# Editing a minibinder against CoA pyrophosphatase

The starting design is a 63-residue minibinder whose three helices and tail lie against CoA pyrophosphatase from Pseudoalteromonas.

Target sequence: MRFAEFVSRFMLYTQSGVNTYSPMKLRQSAVLVPVVNIDDQAHLLLCKRPTYLKHHPGQICFPGGKVDPDDRSVVHTALRECHEELDIPVENVTILGQIEPIDTTTGFSISPIIATLNWPLSIKPNPGEVEATFLISLEEAMKPSNWSQIKVPVKHRTITVNGKMTEQGLLWGATAKIMHNLFERIS

Starting design: MTREELKSLVNELVKMYEGEEDNSDFVEWLKKNLTPEEFKEFKEMLEEYVEEEAKKGRLFKNR

This is the structural model for those sequences.
Amino acid sequence: MRFAEFVSRFMLYTQSGVNTYSPMKLRQSAVLVPVVNIDDQAHLLLCKRPTYLKHHPGQICFPGGKVDPDDRSVVHTALRECHEELDIPVENVTILGQIEPIDTTTGFSISPIIATLNWPLSIKPNPGEVEATFLISLEEAMKPSNWSQIKVPVKHRTITVNGKMTEQGLLWGATAKIMHNLFERIS
Amino acid sequence: MTREELKSLVNELVKMYEGEEDNSDFVEWLKKNLTPEEFKEFKEMLEEYVEEEAKKGRLFKNR
């Protein structure tokens, strides 16, 4: 998808009158969904978690984290976490808006904050939180044929997920759901 | 509607977006009141605006 087309479609998005609010007792979190312009084409910036971490080792995610007591909004959470994890100054980020939160099986509600970044940009990943960053083409990710049903081991069982293979591994779970919800909004 | 009037509607949407205003009612009004041909032209003009501002690094700089 062309970058200008993506931005324009997102600006013209109107949500139907359906209430999508999650239960109040979930812990709140936010991610920044960074969209960049490369040769007039929209791309998503993604992170890979270090493989040595206890929780979600090597998983592909957007920059983000838990809402802190001093955060003014989920937008401030997303910007703060993005700056901490990638050293991206807030002045390089343009907020487009928010899409519906998703609930995780781990007791979190994730607020996805859609944004654009000035590009190219020098990214300095925090090595304690981010092993690598990479880009995926929005157009390629929107093709259903690039997603498949994949079995993933979870604790003491195997589950089947809708996943996409990337240069940094399998994209699935909450990250994939955020992407699919974004794709529905711009279709 | 004239091209100049459609351009004015594009500028209004951009201004609402830069002001972080809820634009849902305005967008619904556009969908109801523009013909399909006018709405297509409006979308093309909006894309041209976004493309030019993004290339200059100015997209929504007033937000």
């Amino acid at each position: 998808m062309r970058f200008a087309e993506f931005v324009s479609r997102f600006m013209l998005y109107t949500q139907s009158g359906v209430n999508t609010y999650s239960p109040m007792k979930l812990r709140q979190s936010a991610v920044l969904v960074p969209v960049v312009n490369i040769d007039d084409q929209a791309h998503l910036l993604l992170c890979k978690r270090p493989t040595y971490l206890k929780h979600h080792p090597g998983q592909i995610c957007f920059p983000g984290g838990k809402v802190d007591p001093d955060d003014r909004s989920v937008v401030h959470t997303a910007l703060r976490e993005c700056h901490e994890e990638l050293d991206i100054p807030v002045e390089n980020v343009t907020i487009l808006g928010q899409i519906e939160p998703i609930d995780t099986t781990t007791g979190f509600s994730i607020s996805p904050i859609i944004a654009t970044l000035n590009w190219p940009l020098s990214i300095k990943p925090n090595p304690g939180e981010v092993e690598a960053t990479f880009l995926i083409s929005l157009e390629e990710a929107m093709k259903p044929s690039n997603w498949s049903q994949i079995k993933v081991p979870v604790k003491h069982r195997t589950i089947t997920v809708n996943g996409k293979m990337t240069e940094q591994g399998l994209l699935w779970g909450a990250t994939a759901k955020i992407m699919h919800n974004l794709f529905e909004r711009i279709s | 509607m004239t091209r100049e009037e459609l351009k004015s509607l594009v500028n209004e949407l951009v201004k609402m977006y830069e002001g972080e205003e809820d634009n849902s009612d305005f967008v619904e009004w556009l969908k109801k009141n523009l013909t399909p041909e006018e709405f297509k032209e409006f979308k093309e003009m909006l894309e041209e605006y976004v493309e030019e501002e993004a290339k200059k690094g100015r997209l929504f700089k007033n937000r």

Binder helix 3 runs along the target helix bearing Ala4, Val7, Met11 and Leu12, while helix 1 and the tail reach the target strand from Thr94 to Leu96. All structures and binding effects here are computed and would need experimental confirmation.

## Design 1

What does E47Q + F60V do?

Result: Predicted binding is much weaker, with no reliable pose. In the baseline, binder Glu47 on helix 3 forms a salt bridge with target Arg2, and the tail's Phe60 packs against target Val7, Met11, Thr94 and Leu96. Losing the charge, the ring or both could be responsible.

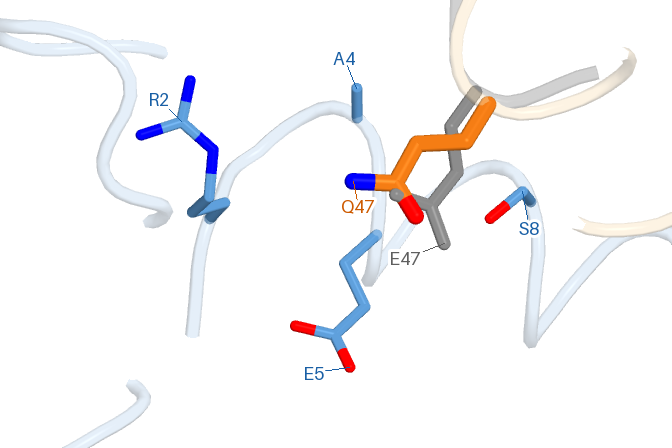
E47Q is shown with the old side chain gray, the new one orange, and target Arg2, Ala4, Glu5 and Ser8 blue. Here and below, any dashes link polar atoms that lie close in one sampled model; the description keeps to bonds found in a majority of the models.

## Design 2

How does V50Q + E51I fare on helix 3?

Result: Predicted binding is greatly reduced, and the binder's placement is uncertain. The edits put a polar group where binder Val50 meets target Ala4 and Val7, and remove the charge pairing Glu51 with target Arg2. Either may be costly.

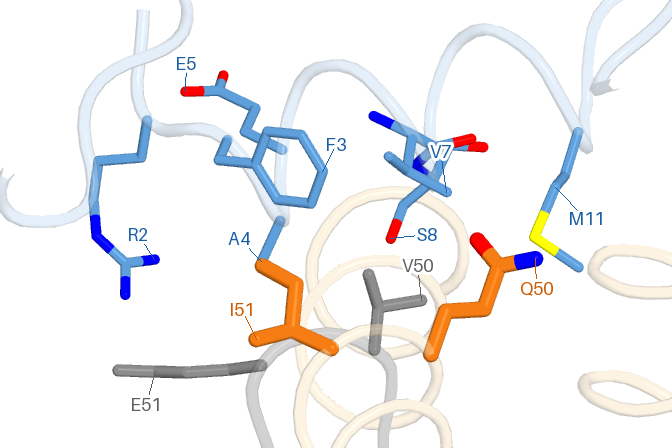
V50Q + E51I is overlaid on the baseline pose near target Arg2, Ala4 and Val7.

## Design 3

What follows from Y17F + E20Q?

Result: Predicted binding is improved, and this becomes the baseline. On helix 1, Phe17 keeps tyrosine's packing against target Met11 and Leu96 but lacks its hydrogen bond to the Leu96 backbone. Loop position 20 makes no steady contact either way. Binder Leu13 gains packing with target Leu12, and binder Leu59 and Arg63 gain backbone hydrogen bonds to target Thr94 and Ile95. The hydroxyl appears dispensable, though neither edit is tested alone.

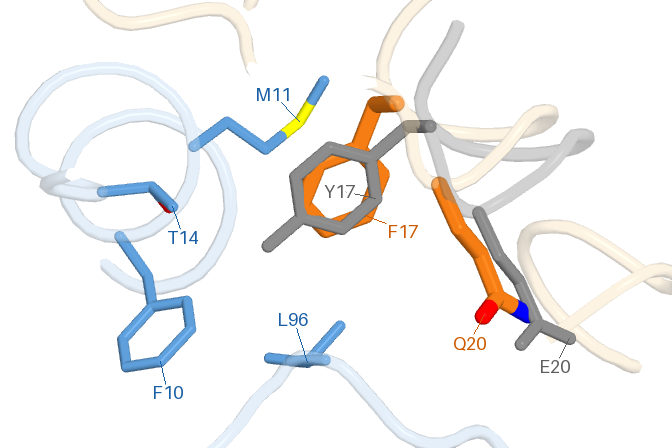
Y17F + E20Q appears with target Phe10, Met11, Thr14 and Leu96.

## Design 4

What happens with E47L + L59Q?

Result: The pair is predicted to destabilize the complex severely. Leu47 still touches target Ala4 and Glu5 but cannot pair with Arg2. In the tail, Gln59 hydrogen-bonds to target Thr94 but gives up leucine's packing against Phe3 and Val7. The binder shifts, and its Phe60 leaves target Thr94 and Leu96, probably adding to the cost.

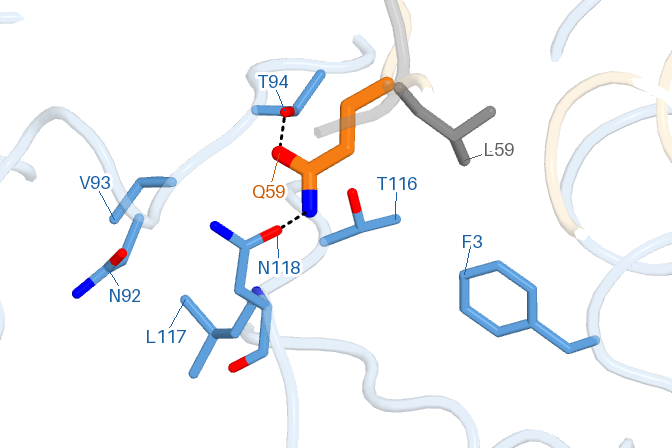
L59Q is shown near target Phe3, Val93 and Thr94.

## Design 5

How does V27T + R63W compare?

Result: Predicted binding is far weaker. Thr27 on helix 2 retains valine's contact with target Leu12. At the binder's end, Trp63 rests against target Ile95, replacing arginine's hydrogen bonds to the Ile95 and Leu96 backbone. Packing may be a poor substitute for those bonds.

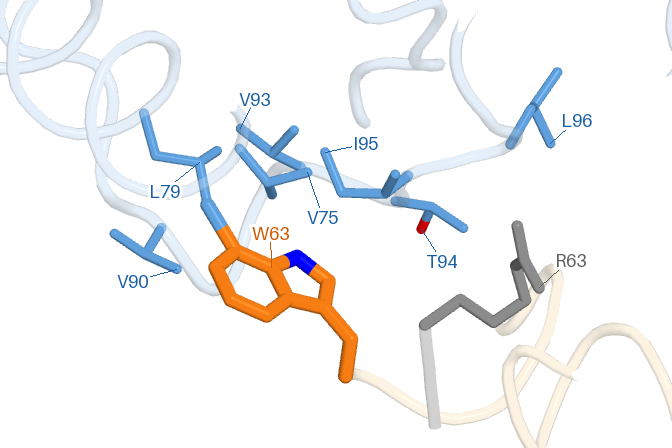
R63W appears beside target Thr94, Ile95 and Leu96.

## Design 6

What do the loop edits N23P + R58E do?

Result: Predicted binding is reduced. Proline has no hydrogen-bond donor, and Asn23's bond to the target Met11 backbone disappears. Glu58 loses arginine's glancing contact with target Glu91 and Asn118. Binder Lys31 and Phe42 now reach target Leu12, but the contacts gained in design 3 vanish, which may outweigh that.

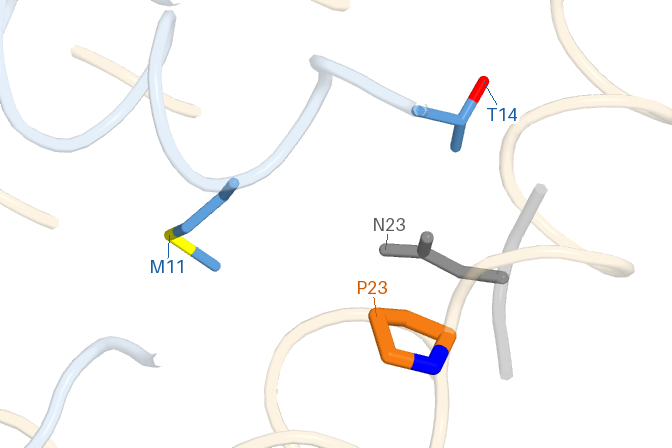
N23P is shown with target Met11 and Thr14.

## Design 7

What is the effect of E47Q + A54Q on helix 3?

Result: Predicted binding is weaker. Gln54 keeps alanine's contact with target Phe3 and adds a hydrogen bond to target Asn37. However, Gln47 lacks the salt bridge to target Arg2, and binder Leu59 loses target Phe3 and Thr94. The new bond apparently cannot compensate.

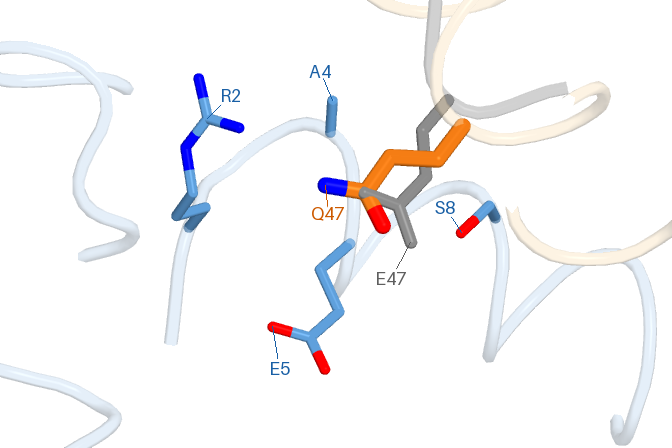
E47Q appears near target Arg2, Ala4, Glu5 and Ser8.

## Design 8

How does E51D + R63W fare?

Result: These edits are predicted to destabilize the complex. The shorter Asp51 still pairs with target Arg2 and also touches Ala4. Trp63 only grazes target Val93, so the loss of arginine's hydrogen bonds to the strand is again a plausible cause.

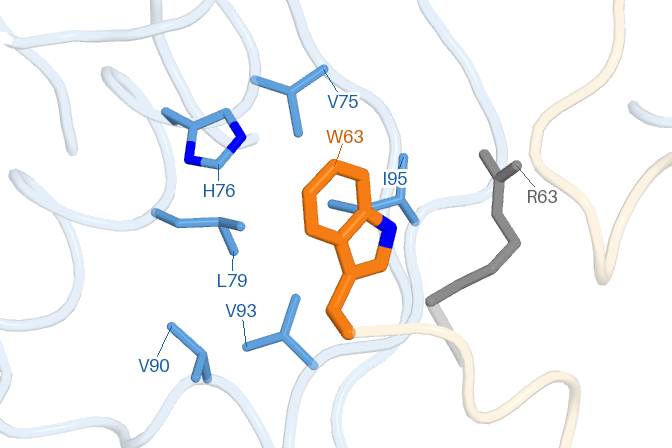
R63W is shown near target Val93 and Ile95, with the old binder overlaid on the new pose.

## Design 9

What comes of F17L + A54V?

Result: Predicted binding is sharply reduced. Leu17 reaches target Met11 but not Leu96, suggesting that a ring spans this gap better. Val54 stays against target Phe3, while binder Leu59 loses target Phe3 and Thr94, perhaps through crowding.

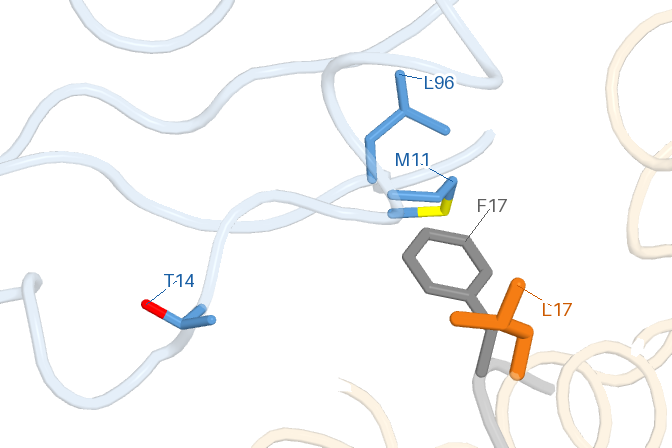
F17L appears with target Met11, Thr14 and Leu96.

## Design 10

What does N11D + K43L do?

Result: Predicted binding is stronger, making this the new baseline. Position 11 on binder helix 1 has no steady contact before or after. On helix 3, Leu43 only brushes target Leu12, where lysine packs against it. Binder Leu46, Ala54 and Leu59 also lose interactions, so the contacts do not explain the gain.

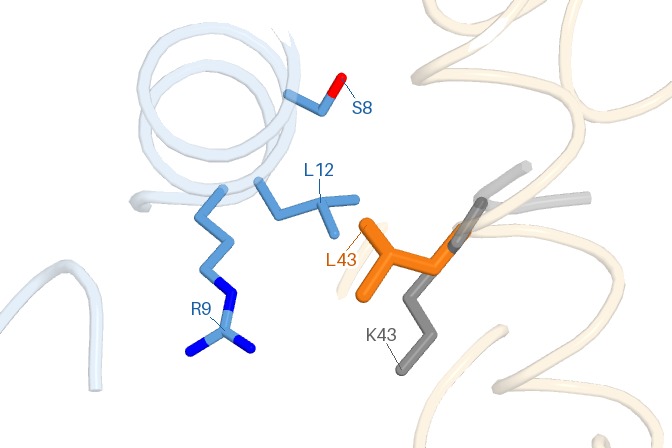
K43L is shown beside target Ser8, Arg9 and Leu12.

## Design 11

How does E38D + K55R compare?

Result: Predicted binding is essentially unchanged, and the baseline stays. Both helix 3 edits preserve charge at positions without lasting target contact, which probably explains the indifference.

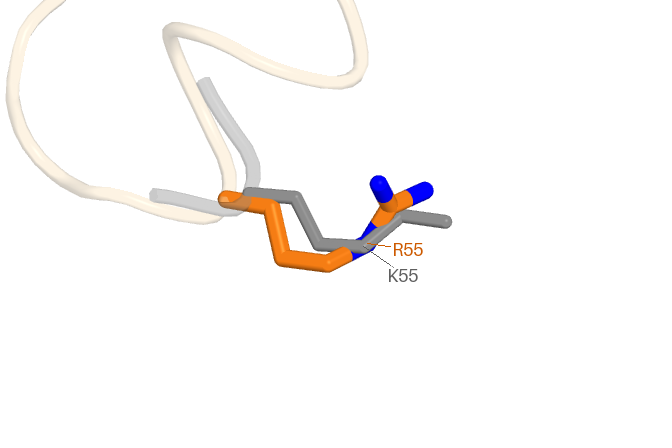
K55R is shown with no target residue close enough to draw.

## Design 12

What happens with S8A + V14A on helix 1?

Result: Predicted binding is reduced. Binder position 8 makes no steady contact either way, and Ala14, like valine, only skims target Met11. The contacts offer no explanation, though a smaller side chain might loosen the binder's own core.

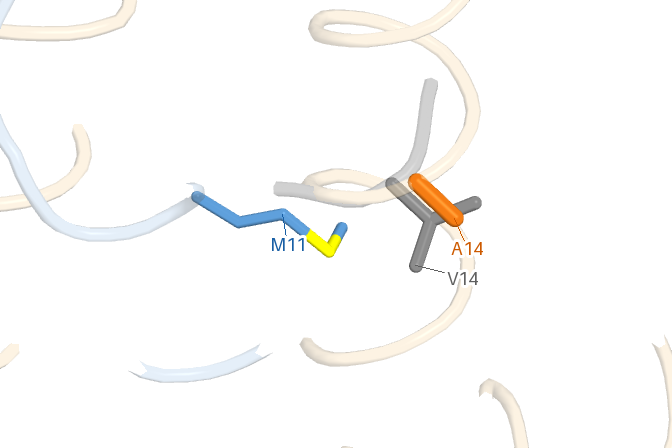
V14A appears next to target Met11.

## Design 13

What follows from L46F + F60Y?

Result: Predicted binding is much weaker, and no dependable pose emerges. In the baseline, binder Leu46 on helix 3 fits against target Ser8 and Met11, while Phe60 bridges the target's helix and strand. Extra bulk or a buried hydroxyl may spoil that fit.

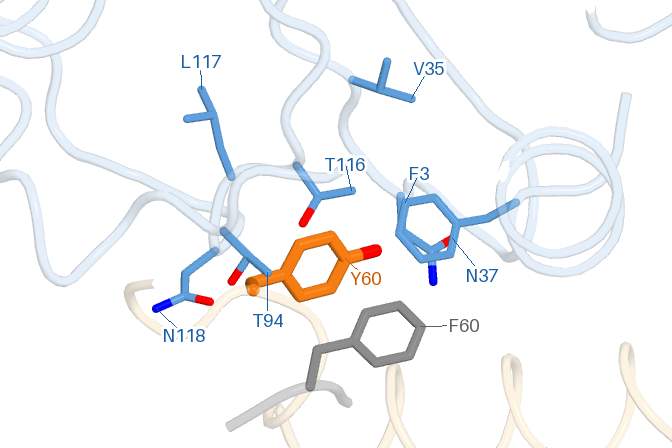
F60Y is overlaid on the baseline pose near target Phe3, Thr94 and Thr116.

## Design 14

What is the effect of V27I + L46N?

Result: The pair is predicted to destabilize the complex greatly, leaving the pose unresolved. Isoleucine adds bulk where binder Val27 meets target Leu12 and Thr14. Asparagine puts a polar amide where Leu46 meets the target's nonpolar Met11, a plausible mismatch.

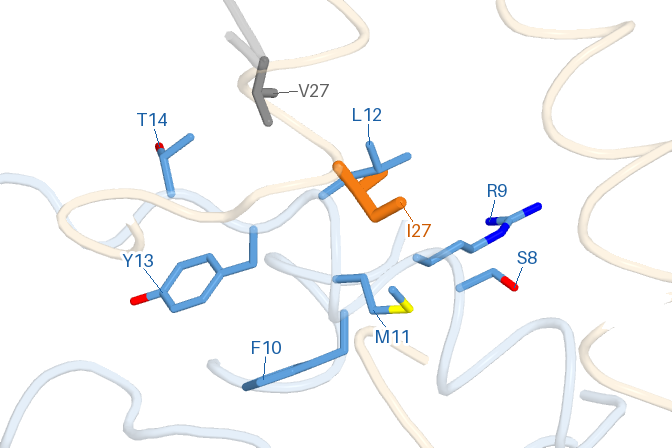
V27I is overlaid on the baseline pose near target Met11, Leu12 and Thr14.

## Design 15

How does L43K + N62P fare?

Result: Predicted binding is far weaker. Restored Lys43 packs against target Leu12 again, and binder Leu46, Ala54 and Leu59 regain packing. Tail position 62 has no steady contact either way, but neighboring Arg63 loses its hydrogen bonds to the target Ile95 and Leu96 backbone. Proline may constrain the tail unfavorably, though its effect is not isolated.

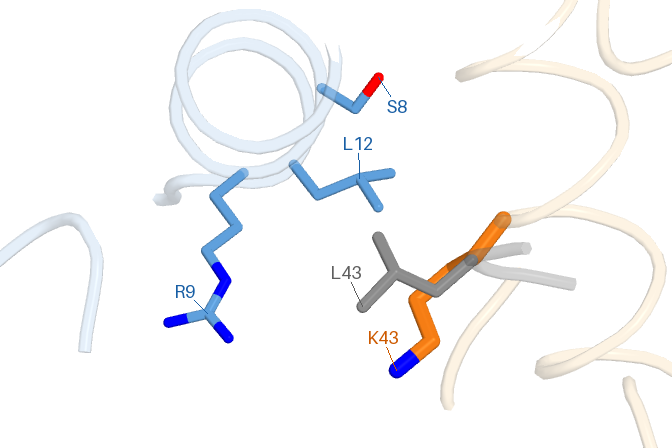
L43K appears with target Ser8, Arg9 and Leu12.

## Design 16

What comes of F17I + L59F?

Result: Predicted binding is greatly reduced, with no trustworthy placement. Isoleucine removes the ring spanning target Met11 and Leu96, while phenylalanine enlarges a tail residue that only grazes target Phe3. Either change of shape could be responsible.

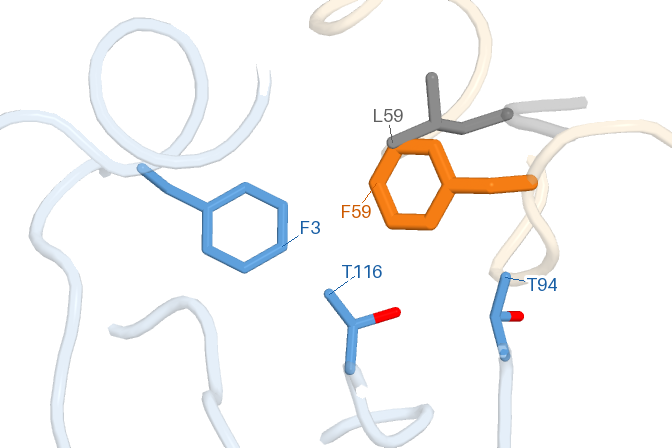
L59F is shown near target Phe3, Thr94 and Thr116.

## What this target wants

Design 10 has the best predicted binding overall, carrying N11D + Y17F + E20Q + K43L with a confidently modelled interface.

Final design: MTREELKSLVDELVKMFEGQEDNSDFVEWLKKNLTPEEFKEFLEMLEEYVEEEAKKGRLFKNR

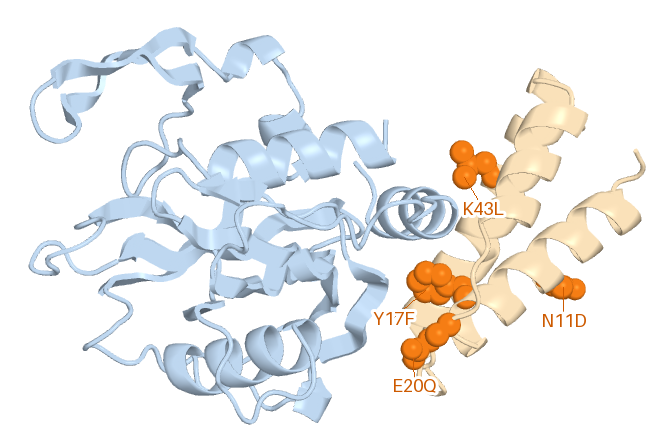
The final complex shows the target in pale blue, the binder in pale orange, and side chains changed from the start as orange spheres.

The predictions favor a nonpolar face over target Val7, Met11, Leu12 and Leu96. Binder Leu13, Val27, Leu46 and Val50 supply aliphatic side chains, while the rings of Phe17 and Phe60 span helix and strand. Around this face, they favor acidic residues at binder positions 47 and 51 for target Arg2, and hydrogen-bond donors, Asn23 and Arg63, for the target backbone.

They disfavor designs that remove those rings, charges or donors, put polar residues at binder positions 46, 50 or 59, enlarge 46, 54, 59 or 60, or place proline at 23 or 62. Because the edits come in pairs, each single-position preference remains an inference.